The target is the SCP2 sterol-binding domain-containing protein from a Deltaproteobacteria bacterium.

Target sequence: MLGDTKAKGGKKLMSVSTPREFMVDVLPAKLNADPARLAGLDVSILLNIKGDEGGDWVIRIKEQKVEVYEGEIDKPTINIKIKDSDYVKLVNGELSGPRAFMTGKLKFKGDMSAALKLQKLGII

Starting minibinder: SFEDLIKLLYELLYEEGITLDEFKESIERIKNDDDDDDEDFGNKYFADIMYEAYEYFKEEQKKRQ

Folding the sequences together gives this model.
């Protein structure tokens, strides 16, 4: 929730209309611009986004770099399922990761601690 | 570690303005979610960890009273 000066706390200032727009145009540039925040991470995320604007996306973080592509990966570190419209709200700061998880809109398989760190990075 | 997870969850609950009662209700909702036939996938897997966190938060709240 928000509340530094009364505002709800989304850190995403740019709005996207589709998950593809975020995955292609926003996320790689955002994370690769601040590699220090990726230190020590060697993970793969499989994001199954349901709906007409969805798709299966892989986010690979290694050596403080982020690679994002549409596809599948065997045995990802974390597998996340979410509806396309919910993901857009999430990355635009209109739906928080914790609330999405608690209400069942975001489902995942993998380490909870790692998932929470990825939430802090704005991936979910 | 469990302590790191607890700290992160507490901070997220505080930031979102989620009460302990709401957190407990969310755990029950997650346990009863029958949305998918994948036994390994879904938030039900985490219900036990979330209950442990809930008990920790409840005890911490008592200390502040």
């Amino acid at each position: 929730m928000l509340g530094d000066t009364k505002a709800k706390g989304g850190k995403k200032l740019m709005s996207v209309s589709t998950p593809r727009e975020f995955m292609v145009d926003v996320l790689p540039a955002k994370l690769n611009a601040d590699p220090a925040r990726l230190a020590g991470l060697d993970v793969s995320i499989l994001l199954n986004i349901k709906g007409d604007e969805g798709g299966d996306w892989v986010i690979r973080i290694k050596e403080q770099k982020v690679e994002v592509y549409e596809g599948e990966i065997d045995k990802p570190t974390i597998n996340i399922k979410i509806k396309d419209s919910d993901y857009v709200k999430l990355v635009n700061g209109e739906l928080s990761g914790p609330r999405a998880f608690m209400t069942g809109k975001l489902k995942f398989k993998g380490d909870m601690s790692a998932a929470l760190k990825l939430q802090k990075l704005g991936i979910i | 570690s469990f302590e790191d997870l607890i700290k992160l969850l507490y901070e997220l609950l505080y930031e979102e303005g989620i009460t302990l009662d709401e957190f407990k209700e969310s755990i029950e909702r997650i346990k009863n979610d029958d949305d998918d036939d994948d036994e390994d996938f879904g938030n039900k897997y985490f219900a036990d960890i979330m209950y442990e966190a809930y008990e920790y938060f409840k005890e911490e709240q008592k200390k502040r009273q």

All structures and binding effects here are predicted from computer-built interfaces, not measured.

The binder's L9 sits in helix 1, I30 in helix 2 and G42 in a loop, their contacts unknown because the starting design cannot be placed reliably. Do the swaps L9A, I30G and G42L make a stronger binder or a weaker one? A weaker one is predicted, and the pose remains too uncertain to say why. The starting design stays the parent, the best so far, on which the next step builds.

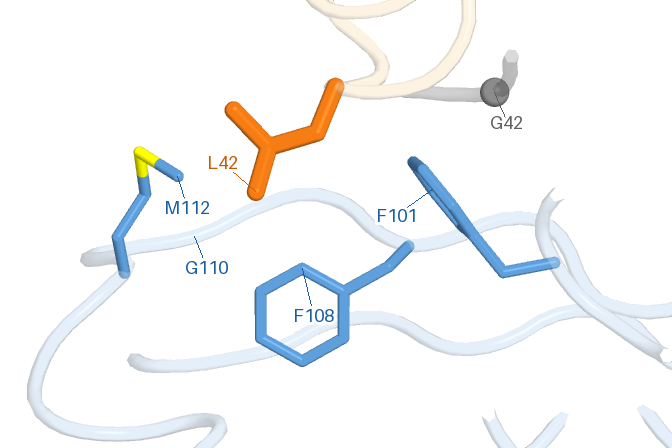
G42L, with the old binder overlaid on the new pose, shows the old residue in gray, the new in orange and target F101, F108, G110 and M112 in blue. Each close-up shows one of several predicted models, with close polar atoms joined by dashes; the text counts only contacts that most of the models share.

Would F23A, at a helix 2 position with equally unknown contacts, compromise the binder's hold? Yes, the model suggests so. No trustworthy pose explains the loss, and the swap is dropped.

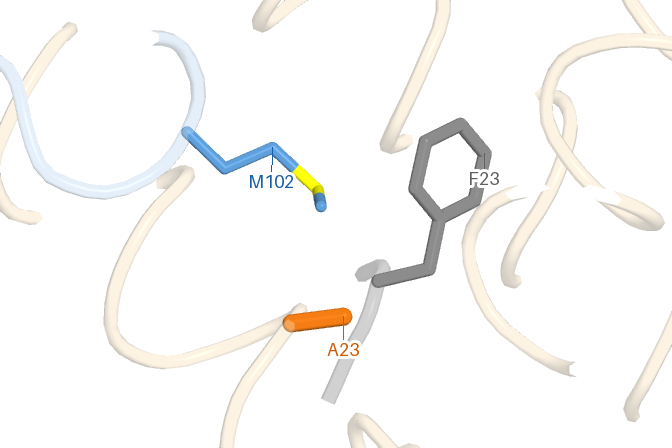
F23A is shown with target M102.

L8V and F46N change helices 1 and 3, again with no contacts to guide us. Before we order them, do they hurt binding? No, they are predicted to be essentially neutral. The placement is still unresolved, and the parent stays.

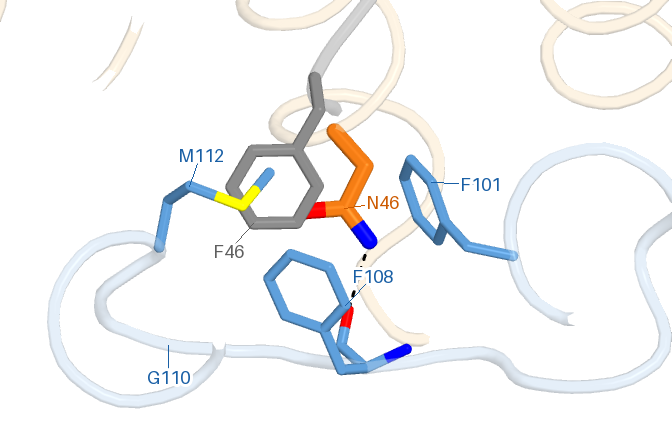
F46N is shown with target F101, F108, G110 and M112.

Do F2R and L8T, both in helix 1 of this unplaced parent, tighten or loosen the modelled complex? They tighten it, giving a new parent. A credible pose emerges, with T8 against target L116 and R2 making no lasting contact. Removing greasy side chains may discourage competing poses, though neither swap can be credited alone.

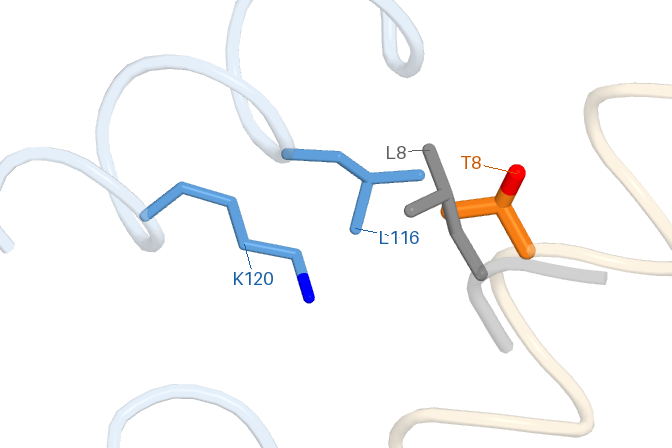
L8T is shown with target L116 and K120.

The binder's loop residue F41 lies on the target's strands at N79, K81, K107, F108 and K109, while F46 touches target F101, F108 and M112. True or false: F41R with F46N would favor binding? False; predicted binding is about the same, so the parent stays. R41 trades its strand contacts for a backbone hydrogen bond with target G110 and a salt bridge to D111, and N46 bonds to the backbone of target F108. Polar gains may offset lost packing.

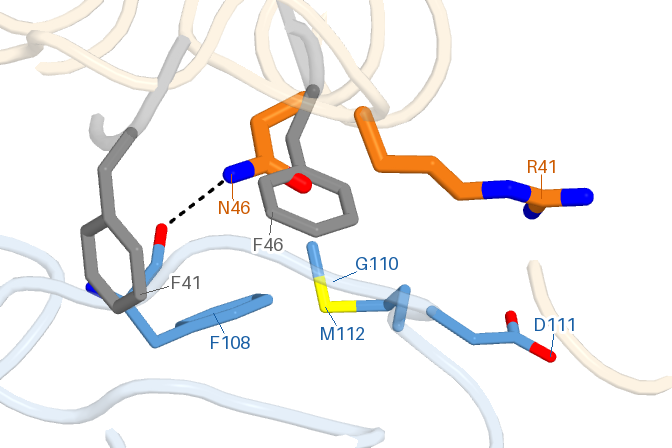
F41R and F46N are overlaid on the parent near target F108, G110, D111 and M112.

Loop residue D40 grazes target K109, and F46 still meets target F101, F108 and M112. Is the variant with D40T and F46P stronger or weaker? Neither; it is predicted to bind equivalently and is set aside. T40 has no stable partner, but P46 keeps target F101 and F108 while binder I49 picks up M112, perhaps compensating for the missing aromatic ring.

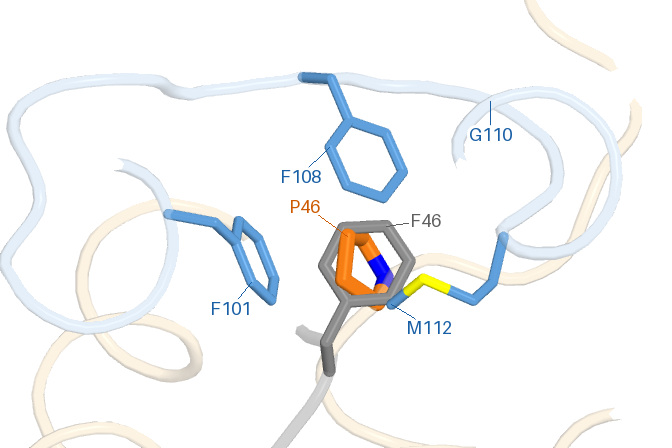
F46P is shown with target F101, F108, G110 and M112.

In helix 1, L5 touches target M112; I30 touches target F101, and loop residue D37 has no steady partner. Would L5F, I30L and D37E compromise the hold? Unlikely; the computed hold tightens, and all three carry forward. The pose shifts, with F5 nestling among target F101, F108, M112 and L116, and binder L9 reaching target P98 and F101. L30 only brushes the target, and E37 stays free. An aromatic ring filling that hydrophobic patch is a plausible cause, though this step does not isolate it.

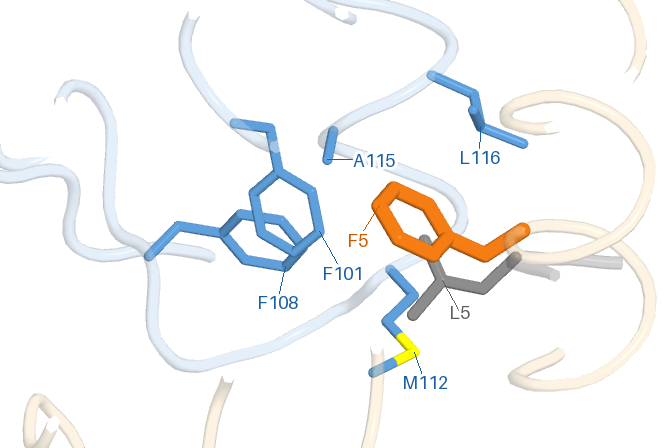
L5F is overlaid on the parent near target F101, F108, M112, A115 and L116.

T8 now rests on target L116, L9 on target P98 and F101, and S26, in helix 2, on target M102. Before T8I, L9N and S26D go on the order sheet, do they hurt? Yes, predicted binding suffers badly, so the parent stays. Each position keeps its neighbors, and N9 even hydrogen-bonds to target Q119, but binder M50 loses target F101. The likely cost is pressing an amide and a charge against nonpolar surface, which poorly replaces their water.

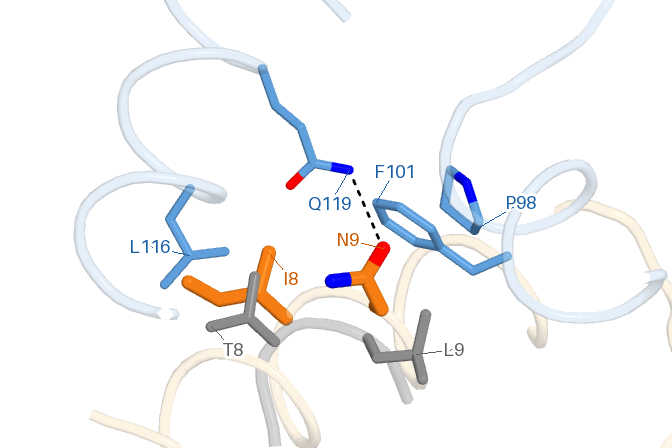
L9N and T8I are shown with target P98, F101, L116 and Q119.

F5 sits among target F101, F108, M112 and L116. Does F5M tighten or loosen the modelled complex? It loosens it greatly, and F5 is retained. M5 reaches only target M112 and S113, the pose shifts, and binder L9 leaves target P98 and F101. With leucine also reaching little of this patch, the lone swap suggests that a broad, rigid ring is what seats helix 1.

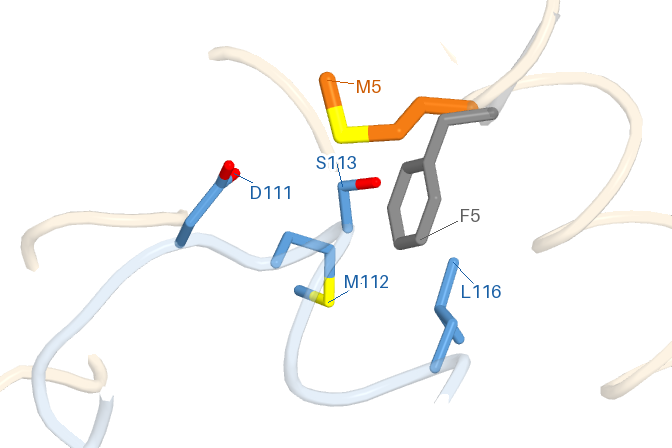
F5M is overlaid on the parent near target D111, M112, S113 and L116.

Loop residue I18 touches target R99 and M102, while E25 in helix 2 has no regular contact. True or false: I18V with E25R would favor binding? False; computed binding hardly changes, and neither is kept. V18 holds only target M102 and R25 stays free, but binder E22 gains a salt bridge to target R99, possibly balancing the loss.

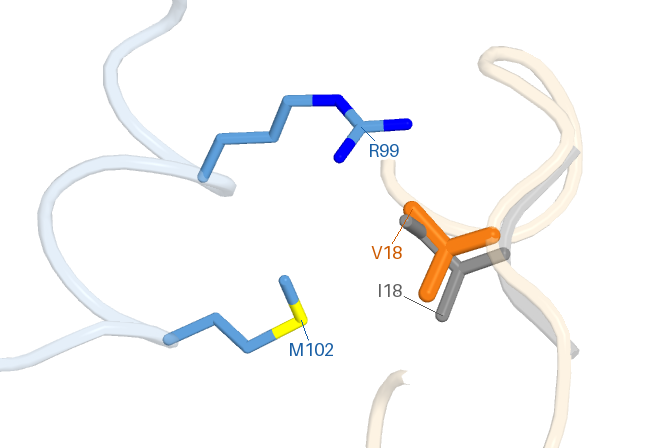
I18V is shown with target R99 and M102.

In this parent, F46 leans on target F101, K107 and F108. Does F46N alone make a stronger binder or a weaker one? A stronger one is predicted, and it becomes the parent. N46 still touches target F101 and hydrogen-bonds to the backbone of F101 and L106, which a phenyl ring cannot do. Its earlier neutral appearances came with other swaps and before the pose shifted, so the benefit probably depends on how the amide is positioned.

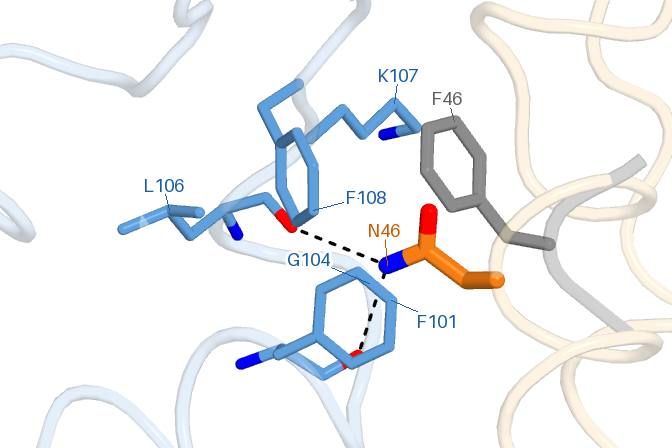
F46N is shown with target F101, G104, L106, K107 and F108.

N46 makes those backbone bonds, and its helix 3 neighbor I49 touches target F101 and M112. Would N46Y with I49F compromise the hold? Yes, severely in the model, so both are dropped. Y46 keeps the bond to target F101 but loses that to L106, F49 finds no new partners, and binder S1 loses its bond to target S113. The added rings may crowd the interface.

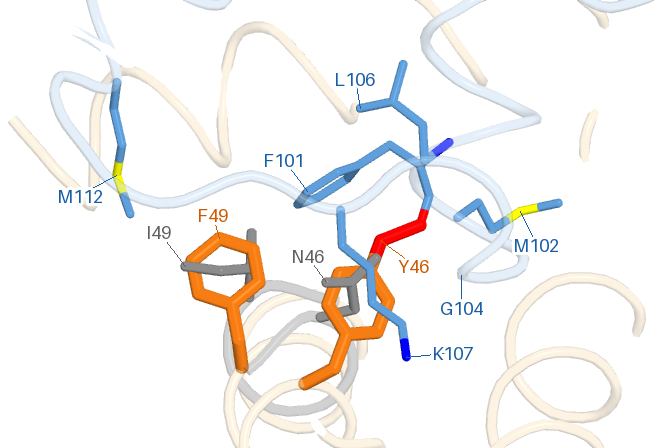
N46Y and I49F are shown with target F101, M102, G104, L106, K107 and M112.

Neither F23 nor loop residue D33 touches the target consistently. Should we expect F23V and D33N to hurt if we order them? No, they actually help predicted binding, and both carry forward. V23 just skims target M102 and N33 stays free, so the contacts do not explain the gain.

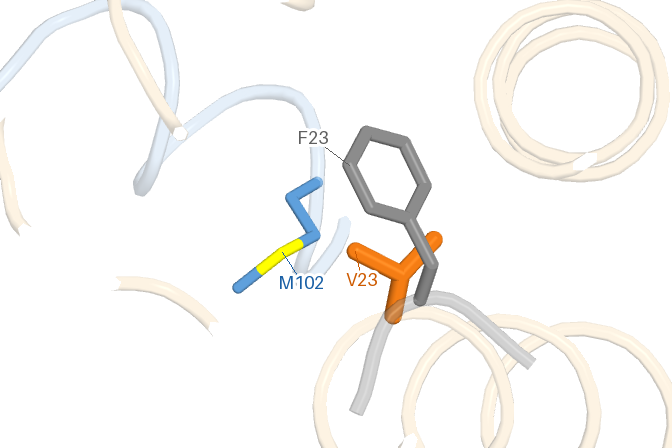
F23V is shown with target M102.

S26 touches target M102 and bonds to its backbone, while F41 spans the target's strands. Do S26A and F41Y tighten or loosen the complex? Neither; modelled binding is essentially unchanged, and the parent stays. A26 keeps the contact without the bond, and Y41 stays on the strands and hydrogen-bonds to target N79. The changes may cancel, or each may matter little.

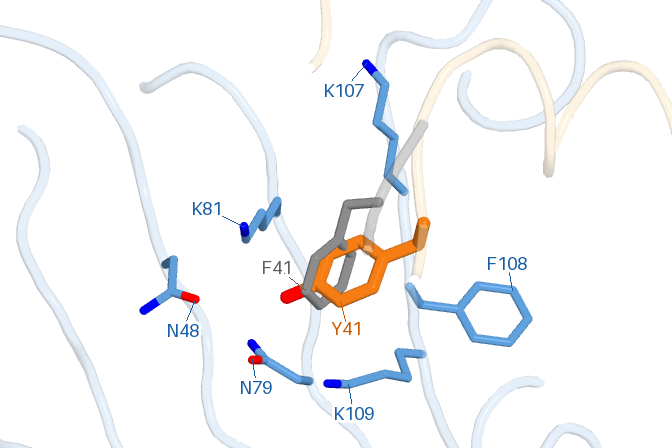
F41Y is shown with target N48, N79, K81, K107, F108 and K109.

E16, in helix 1, hydrogen-bonds to target S96 and lies against R99; I49 still meets target F101 and M112. True or false: E16H with I49V would favor binding? False; the prediction disfavors the pair, and it is dropped. H16 merely touches target S96, V49 loses target M112, and binder L13 loses target M102. Removing a carboxylate beside an arginine plausibly costs something, though the smaller valine may contribute.

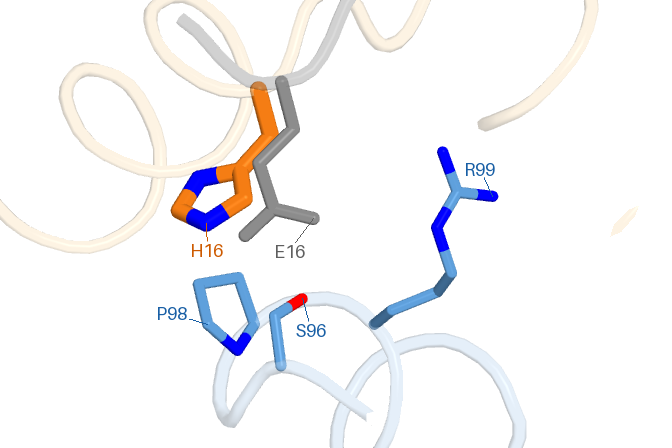
E16H is shown with target S96, P98 and R99.

D40 now rests against target K109, while A53 in helix 3 has no settled contact. Do D40E and A53V give a stronger binder or a weaker one? A stronger one, by prediction, and a new parent. E40 keeps the same partner and V53 gains none. Elsewhere, binder F41 regains a backbone bond to target K107 and N46 touches that lysine, although I49 loses target M112. Better seating on the strand may be responsible, but neither swap is isolated.

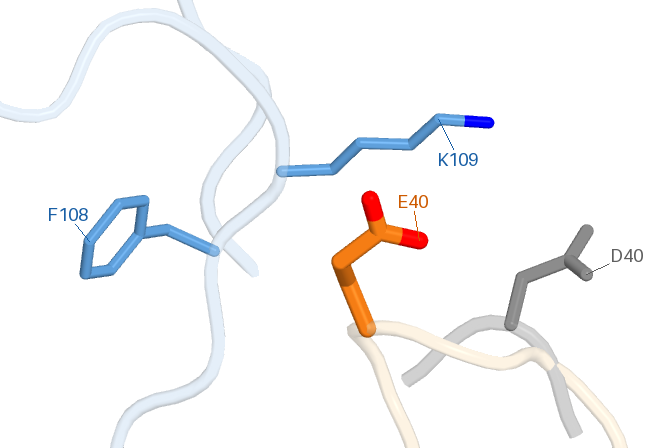
D40E is overlaid on the parent near target F108 and K109.

F41 covers target N79, K81 and K107 through K109, and N46 bonds to the backbone of target F101 and L106. Would F41I with N46V compromise the hold? Yes, the computed hold weakens, and the parent stays. I41 retains only target K109, and V46 touches target F101 without hydrogen bonds. A new salt bridge from binder E40 to target K109 apparently cannot repay those losses.

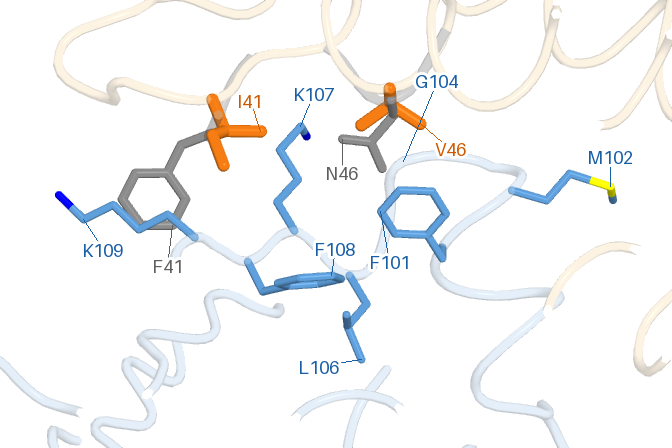
F41I and N46V are shown with target F101, M102, G104, L106, K107, F108 and K109.

The best design, predicted to bind far better than the start and with a confidently modelled interface, carries F2R, L5F, L8T, F23V, I30L, D33N, D37E, D40E, F46N and A53V.

Final sequence: SREDFIKTLYELLYEEGITLDEVKESIERLKNNDDDEDEEFGNKYNADIMYEVYEYFKEEQKKRQ

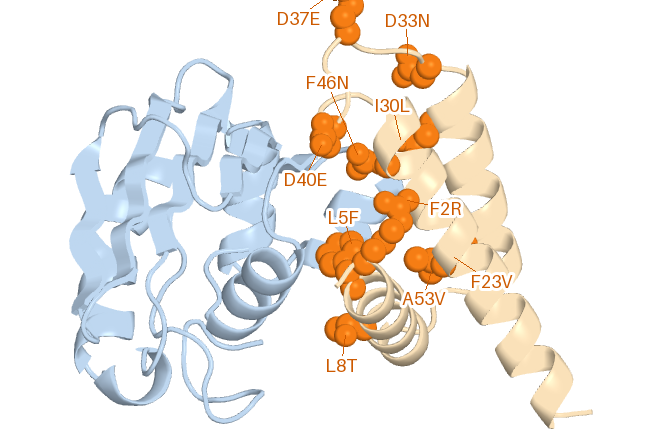
The final complex shows the target in pale blue and the binder in pale orange, with side chains changed from the start as orange spheres.

So what does this target want? The predictions favor phenylalanine at binder position 5, against target F101, F108, M112 and L116. They favor nonpolar company around it, with binder L9, L12, L13, I18, I49 and M50 covering the target's helix at P98, F101 and M102.

On the target's strands, they favor an aromatic at binder position 41, either phenylalanine or tyrosine, though arginine is tolerated in an earlier pairing. Polar groups fit where they find partners: asparagine at 46 for the backbone of target F101 and L106, and glutamate at 16 for target S96 and R99.

The clearest thing to avoid is losing the ring at 5. With less certainty, because the swaps come in groups, the predictions also discourage an amide at 9 with a charge at 26, bulky rings at both 46 and 49, histidine at 16 with valine at 49, and branched aliphatic residues at both 41 and 46.